# Designing a minibinder for a LexA family repressor

The target is a LexA family transcriptional repressor from Clostridiaceae, or possibly one domain of it.

Target sequence: MQEKKDRKLAVLLAIDEFNHKRGYSPTVREIAKLVGVKSSSTVQKYLMDMEVWGMIERQRTLPRALVITDKGKEIIKAYEIVSGKSPGVKTVMSLA

Starting binder: SKLKKLVKLAESVYKKAEKAYKKGDAKAAIKILKKALKKVKKMLKKVKKSDDDDDDEIFFKILKAAYKFFKKLLKRAKKILKAEKKAAKNN

Computed backbone of the complex, before any changes:
């Protein structure tokens, strides 16, 4: 059931947006704030799952050393296209 | 992949609906969008049956986003059609 909130997509989108706005990657605590999760350990679990699935890479000993992979970028791009948020494509909403 | 197929579906829907809007054919846009919503709803049902797959969880969320946006487009097309019918009555 969806009551067990899976926030991996929300985390991925938050990382991407933060990077585009700031020019550097967010910390775990900044991610937690962006997605509305109180526990940094919960965000760490999402990040570990996302590393296993190949959506991100990180070096846990370095600050802000989180990188979205090509697979992660493909997921973000697909989301932006299908939800009408693609910056390079006019939406039907803006033409209507 | 299933994600690429969804993107292709969305792009096809946007092209066809845009063409219909440019011709002033809100009925055609509604038909295109209703068909697209039926396809996405079928995909949502299929993914729910296999909800233990983490790749399916992300795909499911993206499908829900597509469904929500296609519904927004449909609501706008219906409003345009209603306005066109009102204008035709008031000539």
């Amino acid at each position: 059931m969806q009551e067990k909130k899976d926030r991996k997509l929300a985390v991925l989108l938050a990382i991407d947006e933060f990077n585009h706005k700031r020019g550097y990657s967010p910390t775990v605590r900044e991610i937690a704030k962006l997605v509305g999760v109180k526990s940094s350990s919960t965000v760490q679990k999402y990040l570990m799952d996302m590393e296993v699935w190949g959506m991100i890479e990180r070096q846990r000993t370095l600050p802000r050393a989180l990188v979205i992979t090509d697979k992660g970028k493909e997921i973000i791009k697909a989301y932006e296209i299908v939800s009408g948020k693609s910056p390079g494509v006019k939406t039907v909403m803006s033409l209507a | 992949s299933k994600l690429k197929k969804l993107v292709k579906l969305a792009e096809s829907v946007y092209k066809k609906a845009e063409k219909a809007y440019k011709k002033g054919d809100a009925k055609a846009a509604i038909k295109i969008l209703k068909k697209a919503l039926k396809k996405v709803k079928k995909m949502l049902k299929k993914v729910k049956k296999s909800d233990d797959d983490d790749d399916d969880e992300i795909f499911f969320k993206i499908l829900k986003a597509a469904y929500k946006f296609f519904k927004k487009l449909l609501k706008r097309a219906k409003k345009i059609l209603k306005a066109e019918k009102k204008a035709a009555k008031n000539n």

All structures and outcomes here come from a prediction model rather than measurement, and real binding may differ.

## Along the binder's first and third helices

Design 1 makes D51P and F60M in the starting binder, at loop and helix 3 positions without steady target contacts. For predicted binding, the pair is neutral. Neither new residue engages the target, which likely explains the indifference, and the baseline stays.

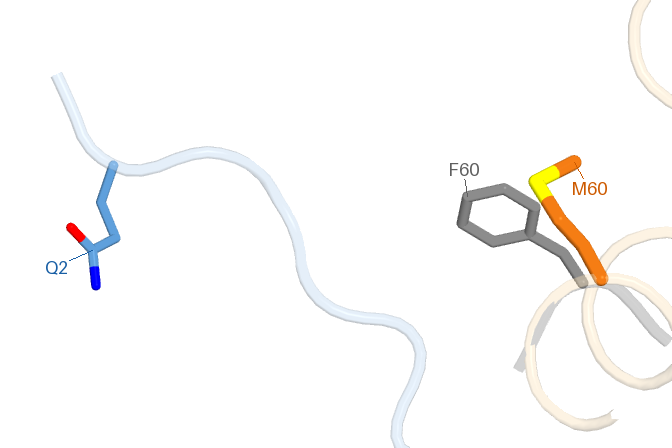
F60M near target Gln2, with the old side chain gray, the new one orange and target residues blue. In every panel, a dashed line is a polar contact in that particular model; a bond that most other predictions lack is treated as absent in the text.

Design 2 makes D54S and L73V in helix 3. Asp54 forms a salt bridge with target Lys8 and rests on target Trp53, while Leu73 meets target Val92 and Met93. Predicted binding is down against the baseline. Ser54 keeps only Trp53 and Val73 only Val92, so either shortening could be responsible.

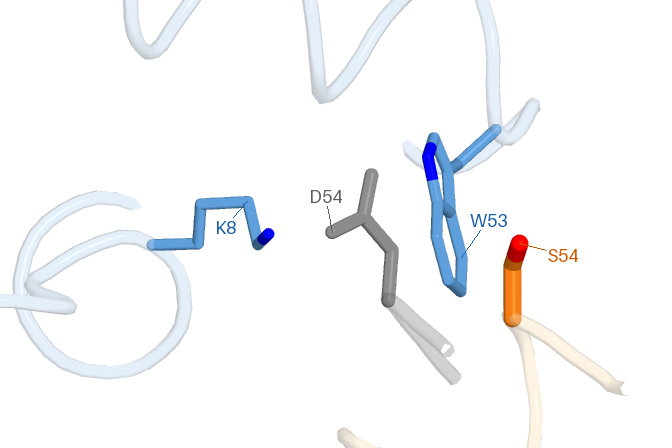
D54S beside target Lys8 and Trp53.

Design 3 combines Y14H, F60L, K61S and R76K. Tyr14, in helix 1, hydrogen-bonds to the target backbone at Ile81 and Val82, as Arg76 does at Met93. Lys61 grazes target Asp6 and Leu9, and Phe60 is free. The predicted outcome is no change. His14 makes only light contact, but Ser61 bonds to target Asp6 and Lys76 to the backbone of target Ser94, so gains may offset losses.

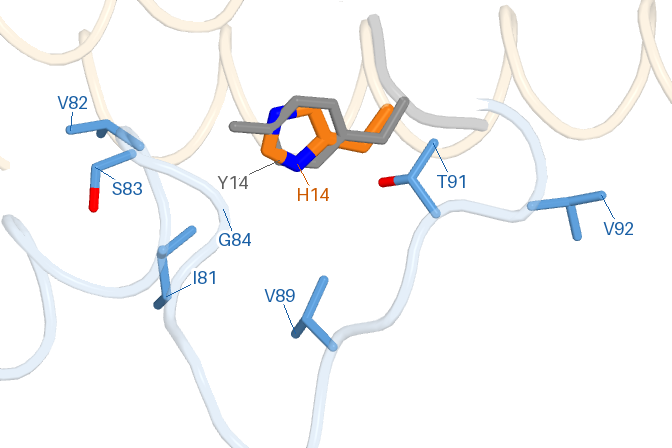
Y14H near target Ile81, Val82 and Val89.

Design 4 pairs Y14S with I62F, replacing that same tyrosine and a helix 3 isoleucine lying against target Tyr79. Its predicted binding is judged far worse. The model cannot place the binder reliably, so contacts offer no explanation, though losing one ring and crowding in another could both hurt.

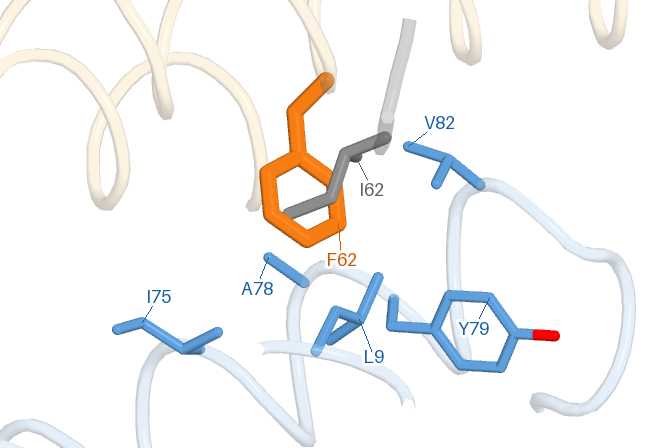
I62F among target Leu9, Ile75, Ala78, Tyr79 and Val82.

## Around target Asp6, Trp53 and Met93

Design 5 makes K61Q and I80T in helix 3, where Lys61 brushes target Asp6 and Leu9 and Ile80 rests on target Ala96. For predicted binding, the pair is beneficial. Gln61 hydrogen-bonds to the Asp6 backbone and settles against Leu9, while Thr80 only skims Ala96. Glutamine's polar tip and hydrocarbon stem plausibly suit this mixed site, though its effect is not isolated. Both mutations enter the baseline.

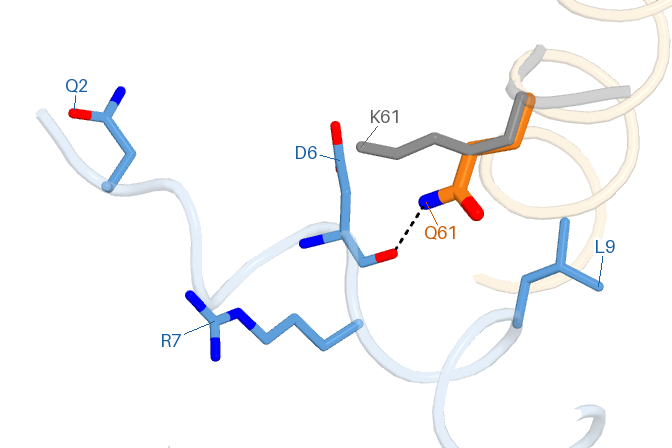
K61Q beside target Asp6 and Leu9.

Design 6 combines K22R, D53N, D54A and F69L. Lys22 touches target Leu95, and the loop's Asp53 has no steady partner. Asp54 now sits on target Trp53 near the like-charged target Asp49, and Phe69 covers target Ser83, Gly84, Val89 and Met93. Predicted binding is up. Arg22 keeps Leu95, Asn53 reaches Trp53, Ala54 fits against Lys8 and Trp53, and Leu69 meets Val82 and Val89. Less charge repulsion and a better hydrophobic fit may both contribute. All four are carried forward.

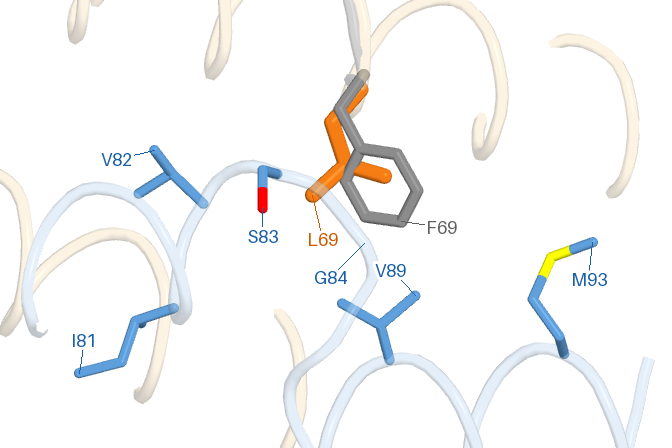
F69L near target Val82, Ser83, Gly84, Val89 and Met93.

Design 7 makes F60Y and R76V. Phe60 has no steady contact, whereas Arg76 lies on target Met93 and Ala96 and bonds to the latter's backbone. The computed outcome is no change, so the baseline stands. Tyr60 touches target Gln2 and Val76 keeps only Met93, suggesting that the arginine's hydrogen bond is dispensable.

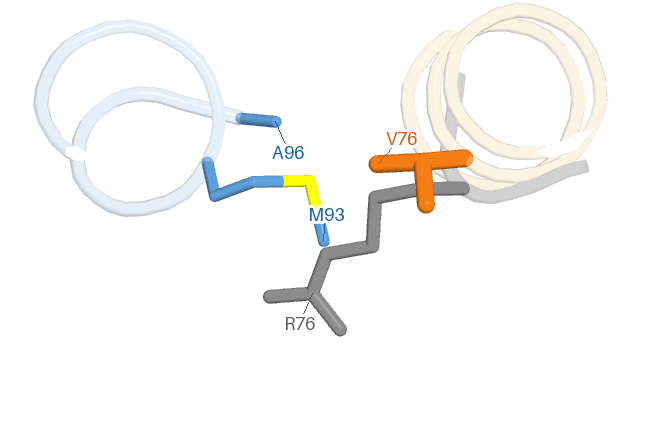
R76V beside target Met93 and Ala96.

Design 8 combines E11K, D55R, E57D and R76Y. Glu11 grazes target Ile81, Asp55 touches target Trp53 and pairs with target Lys71, Glu57 sits near target Asp6, and Arg76 spans target Met93 and Ala96. Its modelled binding is judged worse. Lys11 rests on Ile81, Asp57 still faces a like charge, and Tyr76 keeps only Met93. Arg55 retains Trp53 but loses the salt bridge, making this charge reversal a plausible cause.

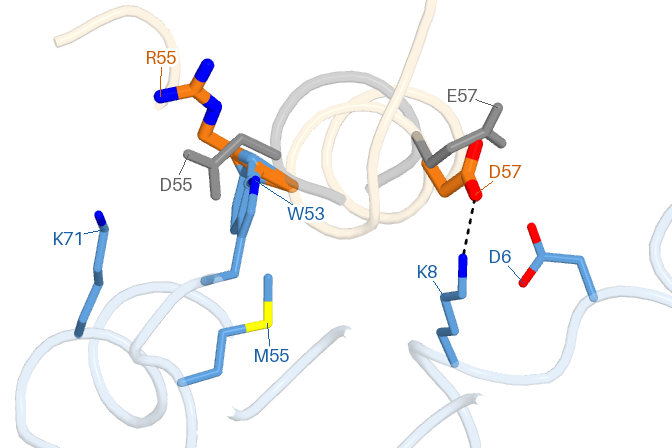
D55R and E57D near target Asp6, Lys8, Trp53 and Lys71.

## Around target Val82 and its neighbors

Design 9 pairs F60Y, at the uncontacted position, with A66L, where helix 3 meets target Val82. For predicted binding, the pair is neutral and is not kept. Tyr60 finds no steady partner and Leu66 touches the same valine, so the extra bulk seems to fit without adding much.

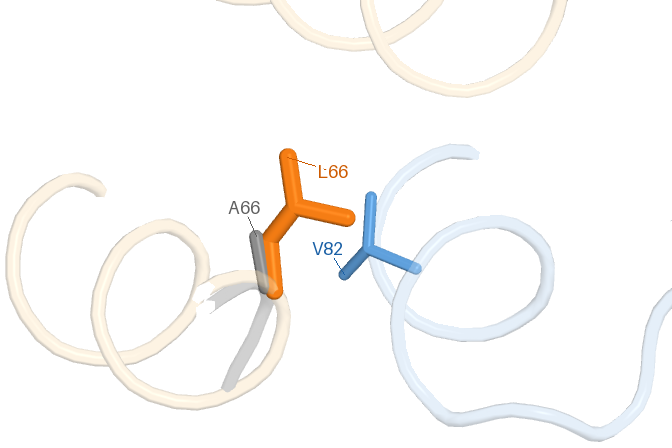
A66L beside target Val82.

Design 10 combines L6R, A54G, L69V and L73F. Leu6 skims target Val82, Ala54 meets target Lys8 and Trp53, Leu69 touches target Val82 and Val89, and Leu73 rests on target Met93. Predicted binding is sharply down. No trustworthy arrangement emerges, leaving the cause unresolved among four changes to nonpolar side chains.

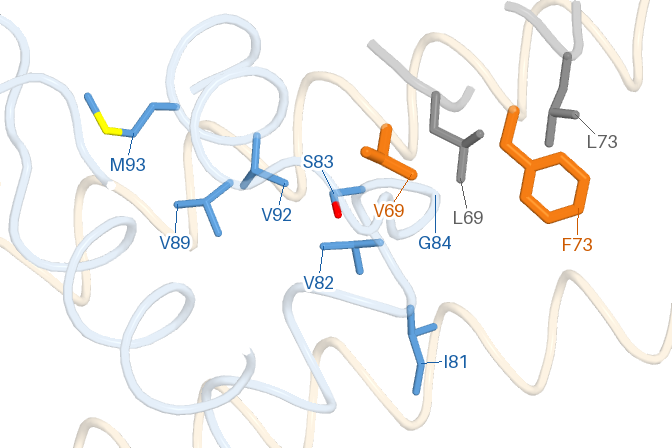
L69V and L73F near target Val82, Val89 and Met93.

Design 11 makes Y14W and Q61F. Tyr14 bonds to the backbone of target Ile81 and lies on target Gly88 and Val89, while Gln61 holds target Asp6 and Leu9. The predicted outcome is a large loss. Trp14 preserves the tyrosine's contacts and adds Val82. Phe61 merely leans on Asp6, unable to hydrogen-bond, and binder residues 53 and 55 leave target Trp53. This points toward Q61F without isolating it.

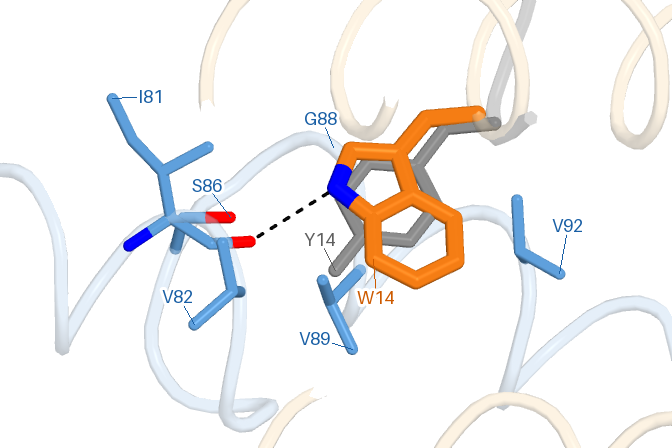
Y14W near target Ile81, Val82, Gly88 and Val89.

Design 12 combines E11R, A54S, A65L and A66V. Glu11 brushes target Ile81, and the three alanines touch target Lys8 and Trp53, Tyr79, and Val82, respectively. Its predicted binding is judged far worse. Each replacement keeps its partners, Ser54 even bonding to Trp53 and Leu65 adding Ser83. Yet binder Ile62 leaves Tyr79 and Leu69 leaves Val82, suggesting that added bulk at 65 and 66 props helix 3 away.

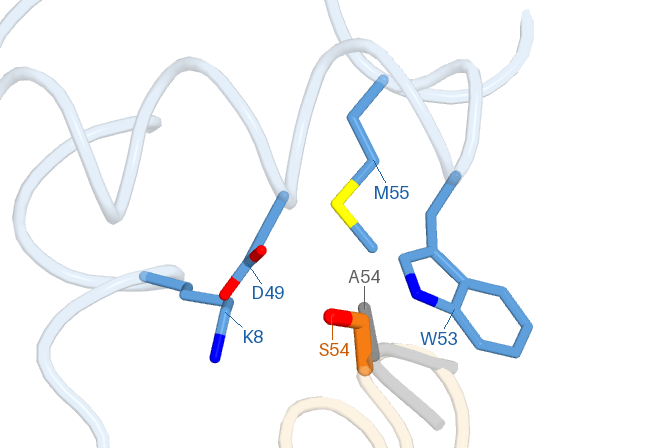
A54S near target Lys8 and Trp53.

## Toward the target's C-terminal stretch

Design 13 makes Y14F and K16R in helix 1. Tyr14 engages target Ile81, Gly88 and Val89, while Lys16 has no steady contact. For computed binding, the pair is neutral, leaving the baseline unchanged. Arg16 stays free, and Phe14 loses the hydrogen bond but still covers Gly88 and Val89. The ring apparently matters more than its hydroxyl.

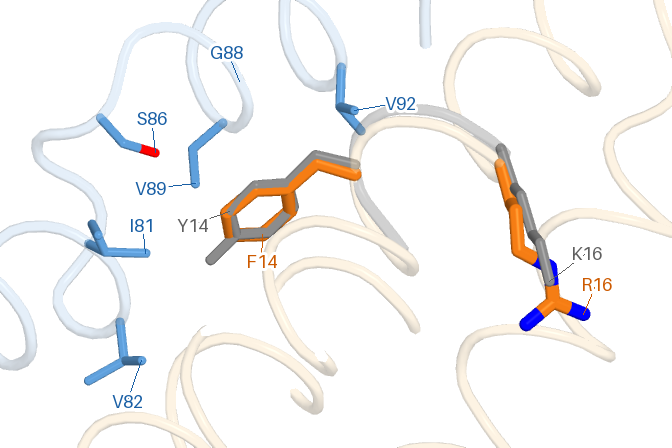
Y14F and K16R, with target Ile81, Gly88 and Val89.

Design 14 combines E11Y, Y21W, R22L and A54Q. Glu11 grazes target Ile81, Tyr21 covers target Val92, Leu95 and Ala96, Arg22 touches Leu95, and Ala54 meets target Lys8 and Trp53. Predicted binding is far down. Tyr11 and Leu22 hold their partners, but Gln54 loses Lys8. Trp21 bonds to the Leu95 backbone while leaving Val92, as does binder Ala17, so the larger ring may disturb this packing.

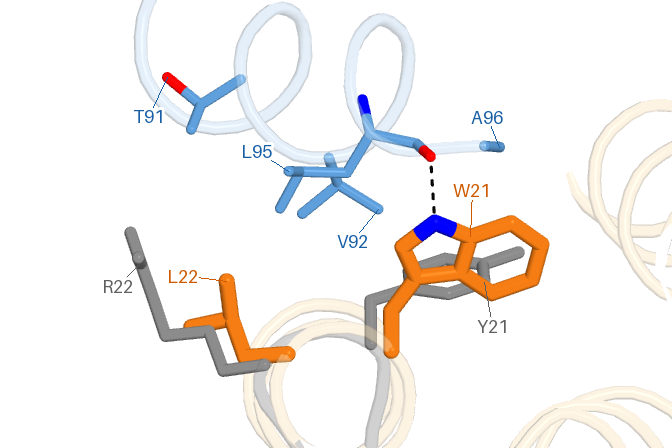
Y21W and R22L near target Val92, Leu95 and Ala96.

Design 15 pairs Y14S with R22M, replacing the ring on target Gly88 and Val89 and the arginine on target Leu95. The predicted outcome is a large loss. Ser14 scarcely reaches Val89 and Thr91, and Met22 shifts to Val92, which binder Ala17 and Tyr21 abandon. Together with design 4, this suggests serine is too small for position 14.

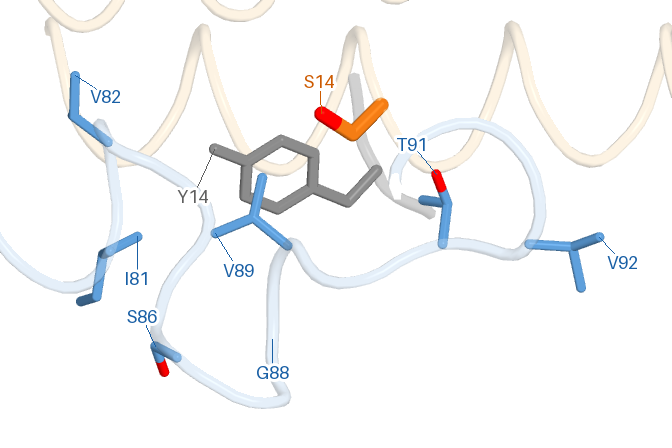
Y14S near target Ile81, Gly88, Val89 and Thr91.

## Across both contacting helices

Design 16 combines A10T, Y14W, E57K and L69K. Ala10 skims target Ile81 and Val82, Tyr14 holds target Ile81, Gly88 and Val89, Glu57 neighbors target Asp6, and Leu69 touches target Val82 and Val89. Its modelled binding is judged worse. Thr10 meets Val82, and Lys57 forms a salt bridge with Asp6 but approaches the like-charged Lys8. Trp14 moves to Gly84 and Lys69 to Ser83, so lost hydrophobic packing likely outweighs the new ion pair.

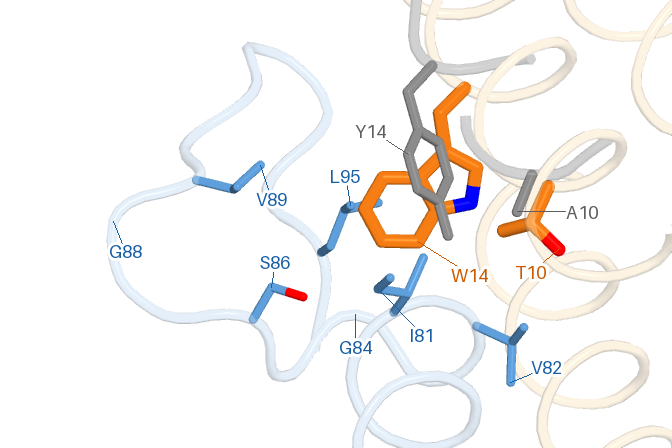
Y14W and A10T near target Val82, Gly84 and Val89.

Design 17 combines R22K, L44I, L69Q and R76L. Arg22 touches target Leu95, Leu44 in helix 2 has no steady contact, Leu69 meets the two target valines, and Arg76 spans target Met93 and Ala96. For predicted binding, the set is detrimental. Lys22 loosens, Ile44 stays free and Leu76 keeps its packing. Gln69 turns to target Ser83 and Gly84, again suggesting that a polar side chain suits the valines poorly.

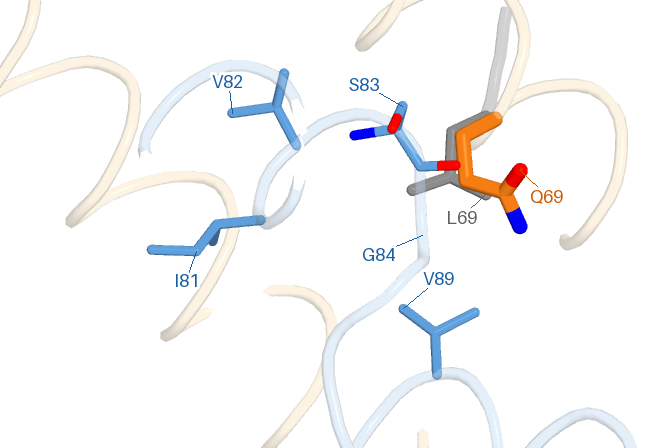
L69Q near target Val82, Ser83, Gly84 and Val89.

Design 18 combines L6F, A54G, Q61L and I62L. Leu6 brushes target Val82, Ala54 meets target Lys8 and Trp53, Gln61 holds target Asp6 and Leu9, and Ile62 lies on target Tyr79. Predicted binding is sharply down. Phe6 rests on Val82 and Leu62 adds Ala78, but Gly54 hardly reaches Trp53, and Leu61 loses both the hydrogen bond and Leu9. The start of helix 3 probably loses its grip.

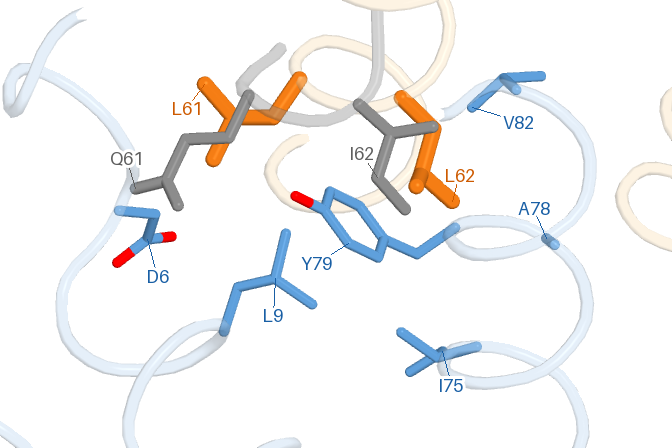
I62L and Q61L near target Asp6, Leu9, Ala78 and Tyr79.

## What the target wants

Design 6 is the best overall, carrying K22R, D53N, D54A, K61Q, F69L and I80T. Its interface is confidently modelled, and its predicted binding is far better than the starting binder's.

Final binder: SKLKKLVKLAESVYKKAEKAYRKGDAKAAIKILKKALKKVKKMLKKVKKSDDNADDEIFFQILKAAYKLFKKLLKRAKKTLKAEKKAAKNN

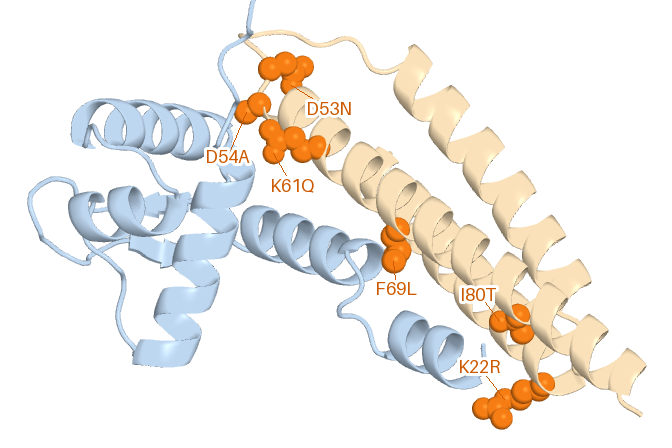
The final complex, with the target pale blue, the binder pale orange and mutated side chains as orange spheres.

The predictions favor a largely hydrophobic face on binder helices 1 and 3, though these preferences are inferred from mutations made in groups. Position 14 suits tyrosine or phenylalanine over target Gly88 and Val89, with histidine tolerated in an earlier background. Ala17 and Tyr21 cover target Val92. On helix 3, Ile58, Ile62 and a small Ala65 line target Leu9, Ile75 and Tyr79, while leucines at 69 and 73 meet target Val82, Val89 and Met93.

Near the start of helix 3, the model favors alanine at 54 against target Trp53, an acid at 55 for target Lys71, and a hydrogen-bond donor such as glutamine at 61 for target Asp6. Positions 60 and 76 appear more forgiving. The predictions argue against serine or tryptophan at 14, glycine at 54, nonpolar residues at 61, polar ones at 69, and enlarging 65 and 66 together.